Picture a tryptophan on a strand, close to a loop full of charged side chains. It sits in the site we are looking at, on a phage head closure protein from Epibacterium ulvae, and our binder is an antibody Fv. Nothing here is measured at the bench: every structure and every change in binding comes from a computer prediction.

Here is the target: MHLIERVEFHSPLEERDRLGGRKPRWNSEFPTRAAFQYLRGGEKVLAGRIAGTQTLIATIRKSDLSDGVENSWMMLDRATGKEYAIRGIEPNRDKPRQYLDILCETVT

And here is the starting antibody: VH: EVQLVQSGAEVKKPGSSVKVSCKASGYSISKLIIHWVRQAPGQSLEWIGYILHGDDLYDYNQKFKNRATLTVDNPTNTAYMELSSLRSEDTAFYYCVNIKKVLYYWGQGTLVTVSS VL: DIQLTQSPSTLSASVGDRVTITCRASESLDRSFTENLTWFQQKPGKAPKLLMYAISYLASGVPSRFSGSGSGTEFTLTISSLQPDDFATYYCQQIWFFTLSFGQGTKVEVK

Co-folded model of the target and the binder:
Amino acid sequence: MHLIERVEFHSPLEERDRLGGRKPRWNSEFPTRAAFQYLRGGEKVLAGRIAGTQTLIATIRKSDLSDGVENSWMMLDRATGKEYAIRGIEPNRDKPRQYLDILCETVT
Amino acid sequence: EVQLVQSGAEVKKPGSSVKVSCKASGYSISKLIIHWVRQAPGQSLEWIGYILHGDDLYDYNQKFKNRATLTVDNPTNTAYMELSSLRSEDTAFYYCVNIKKVLYYWGQGTLVTVSS
Amino acid sequence: DIQLTQSPSTLSASVGDRVTITCRASESLDRSFTENLTWFQQKPGKAPKLLMYAISYLASGVPSRFSGSGSGTEFTLTISSLQPDDFATYYCQQIWFFTLSFGQGTKVEVK
């Protein structure tokens, strides 16, 4: 497994802004390396009906830090600055004790 | 709670190297994100870099990339910051710090004095 | 990378004064992960102490006379009624891709 991408995971900040802020707040949880597998939807997705949406599987190493990742968290791609919502988390099919597969979808 | 204990003060000559240690207790150092920060007397804090040893991940402030080396020794649960080619401008307090979410766990600081 | 500039560099004040310290960022911090603007208090010979996080949230044990606000490129730390324990140097700080950026500091000293 060649984990060449640099990513970061951010969890929702549980405490609200004192002023009732309109923007979500995030804890910077941990950086890690990932391998990206870009997923292509059916022809309907390729026809541009899902504007700006990119779906990928990010494979990352299992660790005490990565085992804490939840669907409410966000993944950030360091190279592009793109933010991804986490849609699913599963053990890697081939090496389930070593890697996690994270289904990611771009946020608007 | 992470506790970080650093090595004692050092006096160094220009051109030499220094290696500051940061021993963790309560957690395995390989699983901690360890930042290194320095502060020259009367000056602001300056980020040197970080290491996450268990994931073989690190970054350096570009200013220090050619002179600073961050390492971890797992058997002793200790992180190290080595700074080479020392100059008088490198006289500072050096801190290791672990950041967990919004919380900061600082070492007590290590004074490195560079003088002839 | 993001540069943080504080003003004033030094502030002379008396006990009971309202004190306001400004931190200006070189780029807008209105992105999701950059809204973790942090304030530290530091006294001579000691490591910085976490004062506020995420712009406006008080750290544990910090008195309510401290408050923070701001958005975009401009952020403030306010002490509503300065106490003797508050004479210190204050730093703003931000994390960007696990890179730490610090303001140059604001020293609050006795008038």

Antibody residues carry VH or VL and are numbered sequentially along each chain, while residues without a prefix belong to the target. Each mutant is built on the best design so far, the working design, and compared with it.

We begin with VL F33→D in CDR-L1 and VL Y53→H in the framework. The phenylalanine rests on H10 and L76, and the tyrosine hydrogen-bonds to E15. The mutant ranks lower, so we keep the starting design. The pose shifts: the aspartate pairs with R25 but lies near the like-charged E83, and the histidine finds no steady partner. Trading a nonpolar contact for charge may hurt, as may losing the tyrosine's bond.

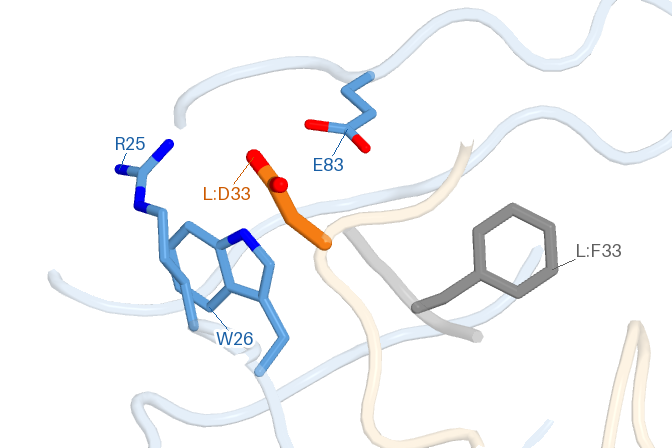
VL F33→D near R25, W26 and E83, with the old binder laid onto the new pose; old side chains are gray, new ones orange and target residues blue. Dashes in these pictures mark polar contacts in a single prediction; the description keeps to bonds found in a majority of the models.

Over in CDR-H2, take VH G54→E and VH D55→F. The glycine has no steady contact, and the aspartate only grazes P31, T32 and S63. Predicted affinity increases, and this becomes the working design. The phenylalanine settles against F30, T32, S63 and L65, while the glutamate just brushes S63 and L65. Covering that partly nonpolar patch with a ring is the likelier source of the gain, though the swaps come together.

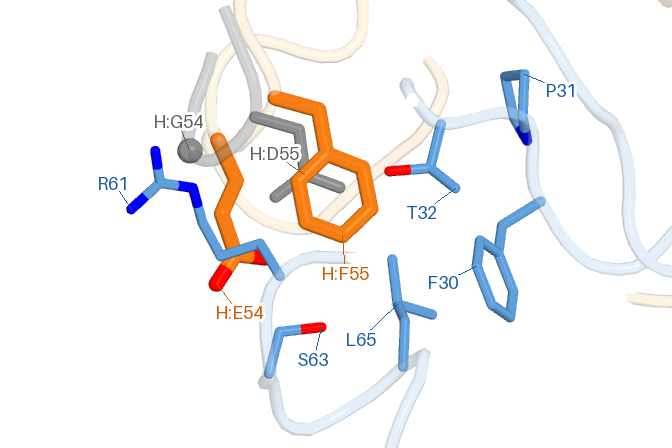
VH D55→F and VH G54→E, with F30, P31, T32, R61, S63 and L65.

Now consider VH I33→V and VH L57→K. The isoleucine, in CDR-H1, leans on F30 and P31, and the leucine, in CDR-H2, lies across R6, P31, T32 and R33. This pair is predicted to impair binding, and we drop it. The shorter valine hardly reaches the target, the lysine brings positive charge close to R6 and R33, and VH Y50 loses its hydrogen bond to R6. Repulsion and looser packing could both contribute.

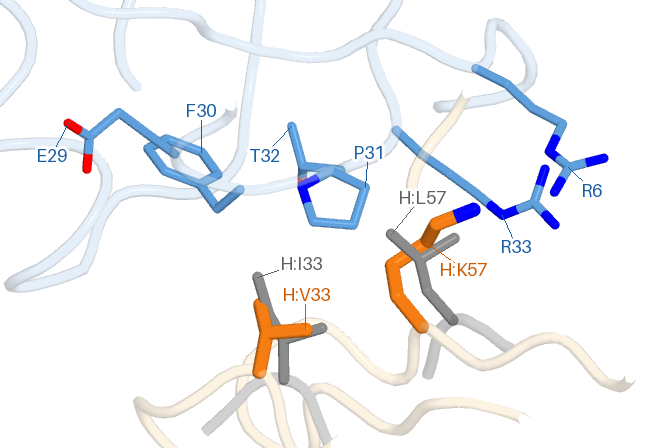
VH L57→K and VH I33→V, with R6 and the stretch from E29 to R33.

What about VH K101→A with VL S32→V? The CDR-H3 lysine touches N27 and forms a salt bridge with E29, and the CDR-L1 serine hydrogen-bonds to E83. The ranking hardly moves, so the working design stands. The alanine keeps only glancing contact, while the valine nestles against W26 and M74. Either those polar bonds are worth little, or the new packing makes up for them.

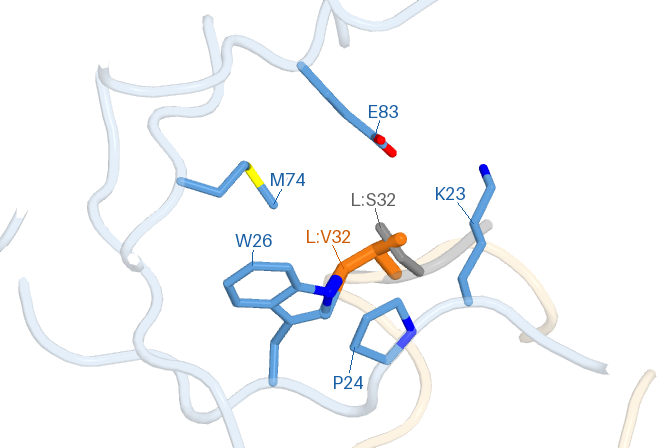
VL S32→V, with K23, P24, W26, M74 and E83.

The next mutant carries VH Y50→V and VL Y53→T. The VH tyrosine, in CDR-H2, hydrogen-bonds to R6 and covers P31, while the VL tyrosine lies against L13 and E15 and bonds to the latter. It ranks worse and is set aside. Neither replacement holds a steady contact, presumably because both are too short. We cannot tell which loss costs more.

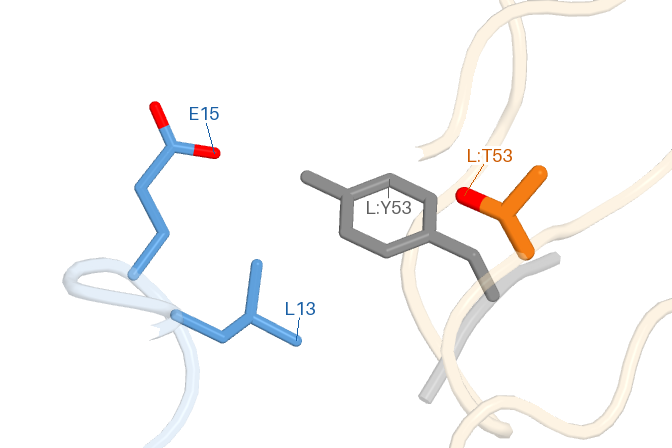
VL Y53→T, with L13 and E15.

Then we have VH L52→R and VL F98→H. The CDR-H2 leucine touches P31 and L65, and the CDR-L3 phenylalanine spreads over E8 and the run from S28 to P31. Predicted affinity decreases sharply, and neither swap stays. The complex cannot be placed with confidence, so there are no new contacts to read. One guess is that the surface around P31 takes poorly to these more polar side chains.

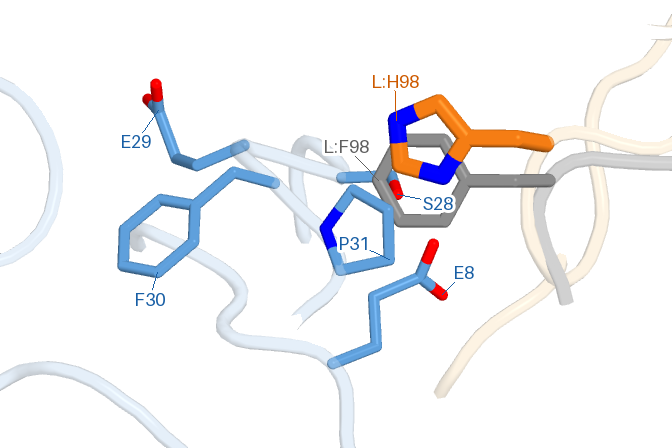
VL F98→H, with E8, S28, E29, F30 and P31.

We turn to VH K31→G in CDR-H1 and VL S56→D in CDR-L2. The lysine makes a salt bridge with D64, and the serine only skims R25. This mutant ranks higher and takes over as the working design. The aspartate forms salt bridges with R22 and R25, the glycine gives up D64, and nearby VH E54 gains a hydrogen bond to S63. An acid plausibly suits the basic loop, but removing the lysine may also help.

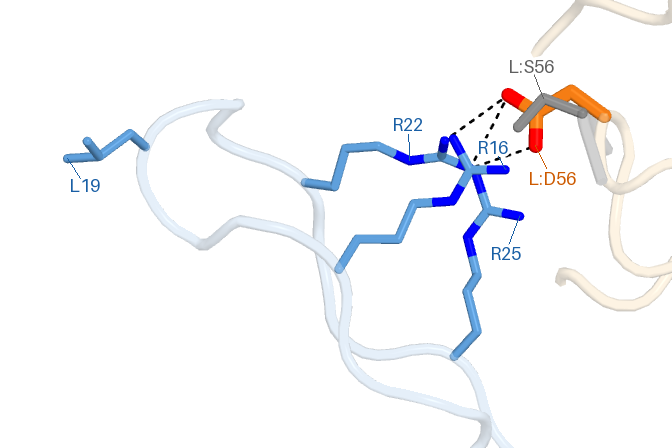
VL S56→D, with R16, L19, R22 and R25.

CDR-L1 faces the same loop, and here the swaps are VL D30→S and VL E35→V. The aspartate has a backbone hydrogen bond with K23, and the glutamate pairs with K23 and R25. Predicted binding is essentially unchanged, and we keep neither. The serine has no lasting contact, while the valine lies on R25 and W26. Exposed salt bridges compete with water, which may be why packing can stand in for them.

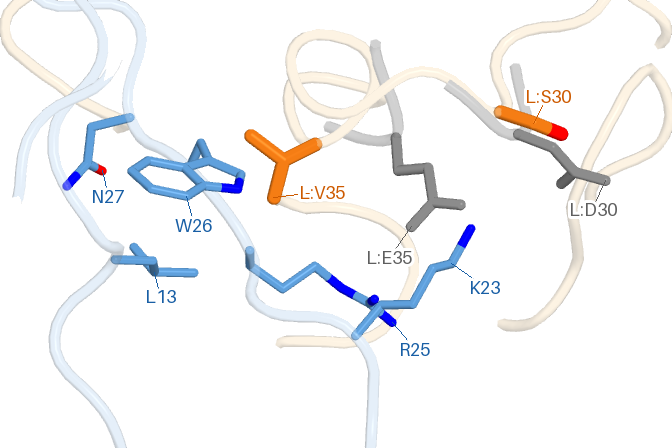
VL E35→V and VL D30→S, with L13, K23, R25, W26 and N27.

Next come VH L57→V and VL F97→Y. The leucine still spans R6 and P31 through R33, and the CDR-L3 phenylalanine contacts E8, L76 and R78. Together they are predicted to improve binding, and both join the working design. The valine keeps R6, P31 and T32, and the tyrosine keeps L76 and R78. Farther off, VL S32 gains a hydrogen bond to W26 and VL Y57 gains one to E15, while VH K101 loses its salt bridge. The swapped residues' own contacts do not explain the gain.

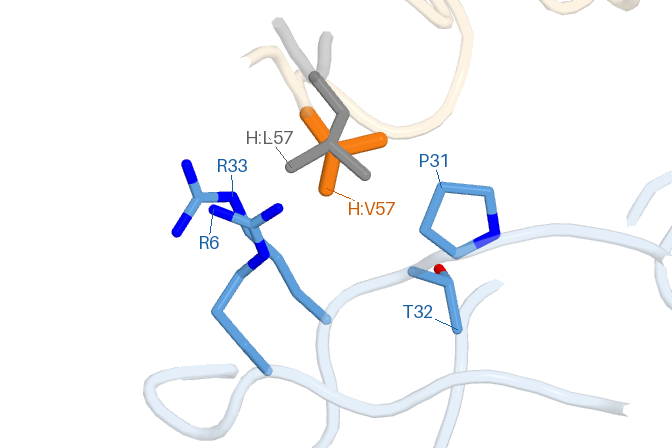
VH L57→V, with R6, P31, T32 and R33.

Back in CDR-H2, we try VH Y50→K and VH Y58→N. The first tyrosine holds R6 and P31, whereas the second merely brushes R6. The mutant ranks far lower and is discarded. The lysine loses both partners and sits near the positive R78, the asparagine has no steady contact, and VH V57 comes off R6 and T32. Replacing a well-seated ring with a repelled charge is the likely problem.

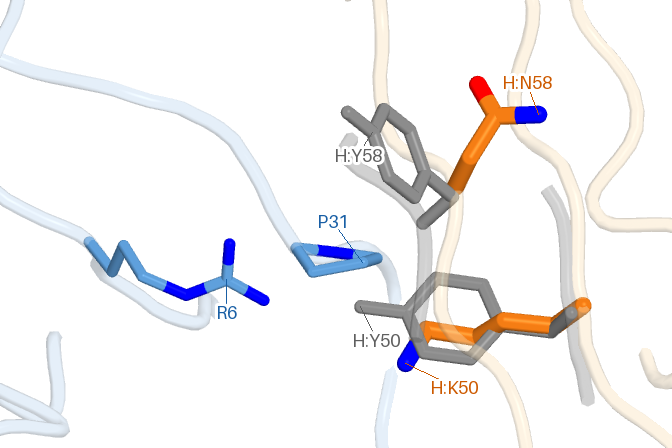
VH Y50→K and VH Y58→N, with R6 and P31.

Now pair VH Y58→K with VL Y57→E. The VH tyrosine is again only grazing R6, while the CDR-L2 tyrosine lies along L13, E15 and R25, hydrogen-bonding to the last two. This one ranks about level, so nothing is carried forward. The lysine stays marginal, and the glutamate forms salt bridges with R16 and R25. Charge pairing appears able to replace the ring on this loop.

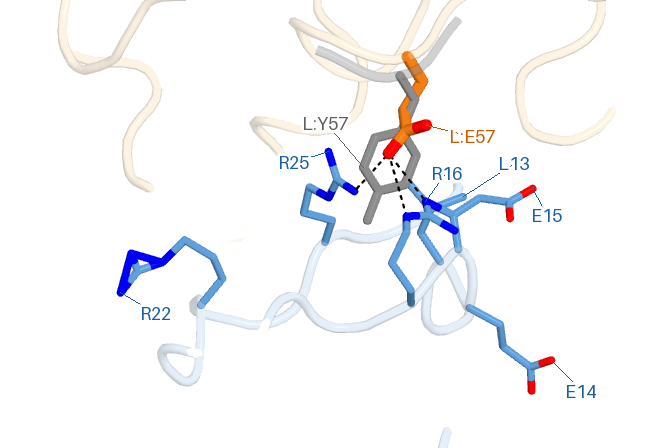
VL Y57→E, with L13 through R16, R22 and R25.

Staying on that loop, we have VL E35→Y and VL D56→Q. The glutamate now simply rests on R25, and the aspartate bridges R22 and R25. Predicted affinity holds roughly steady, and so does our working design. The tyrosine lies over K23 and R25, while the glutamine scarcely reaches R25. Added packing may offset the lost bridges, or they may matter less than they first appeared to.

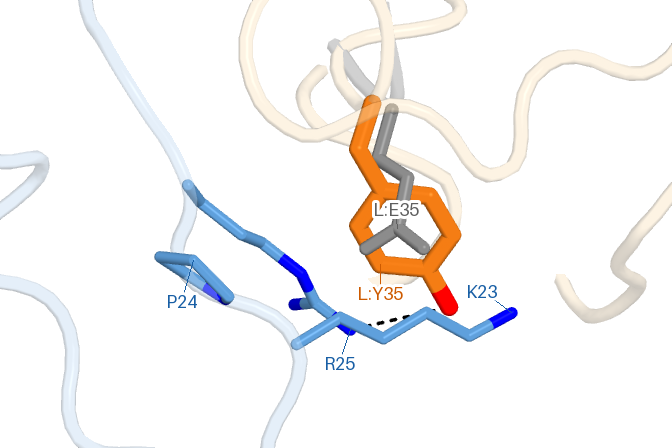
VL E35→Y, with K23, P24 and R25.

Take VH Y50→R with VH D56→N, both in CDR-H2. The tyrosine has its usual hold on R6 and P31, and the aspartate makes a backbone hydrogen bond with R33. The swaps are predicted to impair binding severely, and we leave them behind. The asparagine preserves the backbone bond, which points suspicion at the arginine. It touches P31 and even pairs with E8, but it loses R6 and lies near R78. A new salt bridge apparently cannot make up for that.

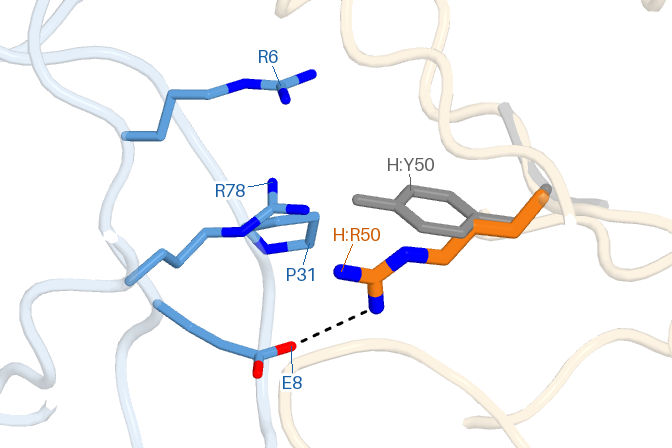
VH Y50→R, with R6, E8, P31 and R78.

Here are VH K101→G and VL F33→V. The lysine lies against N27 and E29, and the phenylalanine against H10 and L76. We see no real change in rank and adopt neither. The glycine makes only faint contact, while the valine still reaches H10 and L76. As with alanine earlier, the lysine looks dispensable, and a smaller nonpolar group seems enough at VL 33.

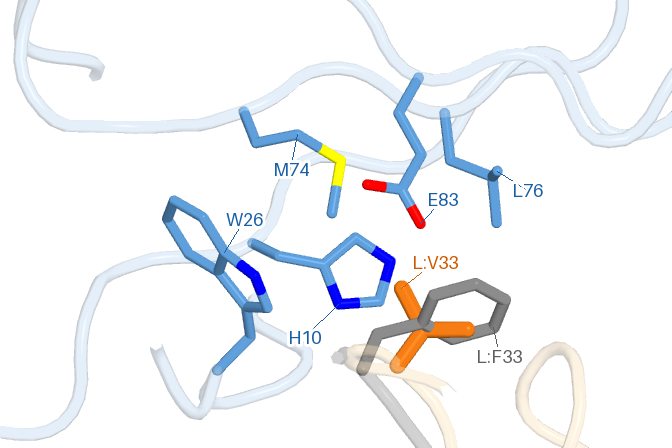
VL F33→V, with H10, W26, M74, L76 and E83.

Consider VH L52→W and VH Y58→W. The leucine sits on P31 and L65, and the tyrosine remains at the fringe of R6. The result ranks much worse, so both are rejected. The tryptophan at VH 52 contacts F30, S63 and L65 but not P31, and the other makes a backbone hydrogen bond with R6. Meanwhile VH F55 loses F30 and VH I33 loses P31, which suggests that the extra bulk crowds out neighbors.

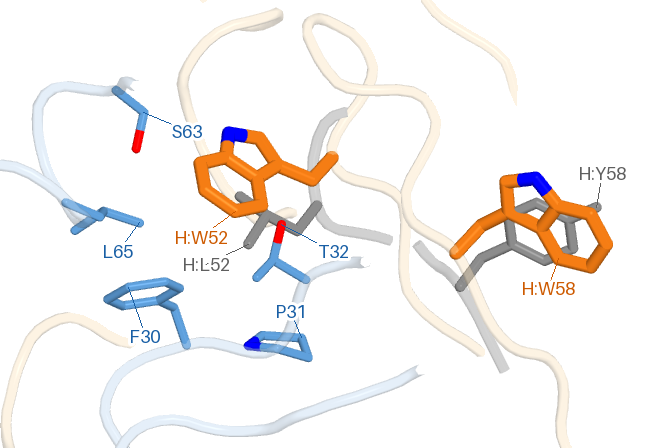
VH L52→W and VH Y58→W, with F30, P31, T32, S63 and L65.

Now try VH V102→N in CDR-H3 with VL F33→T. The valine lightly touches L13 and N27, and the phenylalanine still covers H10 and L76. Predicted affinity is about the same, and the working design stays. The asparagine grazes N27, and the threonine leaves H10 and L76 for slight contacts around W26. So that packing seems optional, and the drop with aspartate here may instead reflect its charge or the accompanying VL Y53→H.

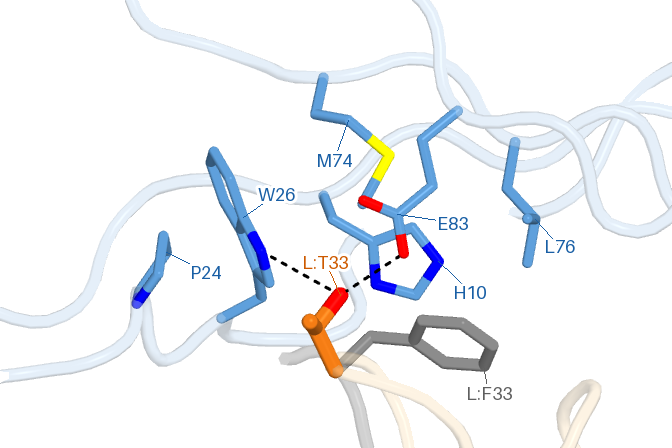
VL F33→T, with H10, P24, W26, M74, L76 and E83.

The best design overall therefore carries VH K31→G, VH G54→E, VH D55→F, VH L57→V, VL S56→D and VL F97→Y. It ranks far higher than the start, and its interface is predicted with confidence.

Here is its sequence: VH: EVQLVQSGAEVKKPGSSVKVSCKASGYSISGLIIHWVRQAPGQSLEWIGYILHEFDVYDYNQKFKNRATLTVDNPTNTAYMELSSLRSEDTAFYYCVNIKKVLYYWGQGTLVTVSS VL: DIQLTQSPSTLSASVGDRVTITCRASESLDRSFTENLTWFQQKPGKAPKLLMYAIDYLASGVPSRFSGSGSGTEFTLTISSLQPDDFATYYCQQIWYFTLSFGQGTKVEVK

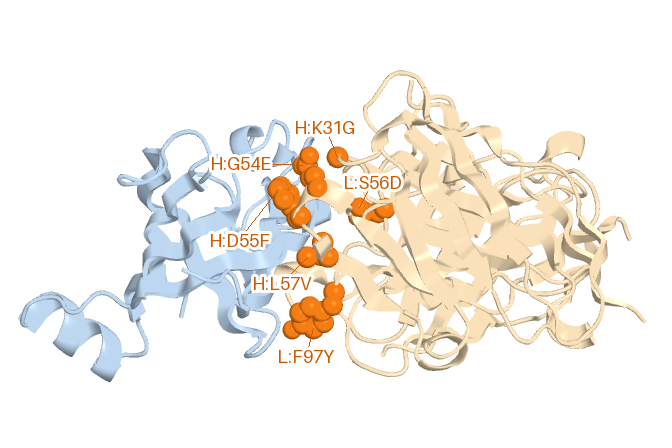
The whole final complex, with the target pale blue, the binder pale orange and the side chains that differ from the start as orange spheres.

So what does this target want? Bearing in mind that every swap came with a partner, the predictions favor close, uncharged packing around F30, P31 and L65. That means tyrosine at VH 50, bonded to R6, leucine at VH 52, phenylalanine at VH 55 and a compact valine at VH 57, supported by VH I33 and VL F98. VL Y97 covers L76 and R78, and VH D59, never varied, pairs with R6 and R78.

Along the charged loop, the predictions favor keeping VL Y53 beside L13. Acids and aromatic rings can both serve against R25, at VL 35 and VL 57, and an aspartate fits at VL 56 without looking essential. VH 101 tolerates small residues, and VL 33 accepts smaller neutral ones. What the predictions warn against is positive charge at VH 50 or VH 57, near the target's arginines, a larger side chain at VH 52, and short replacements for the tyrosines at VH 50 and VL 53.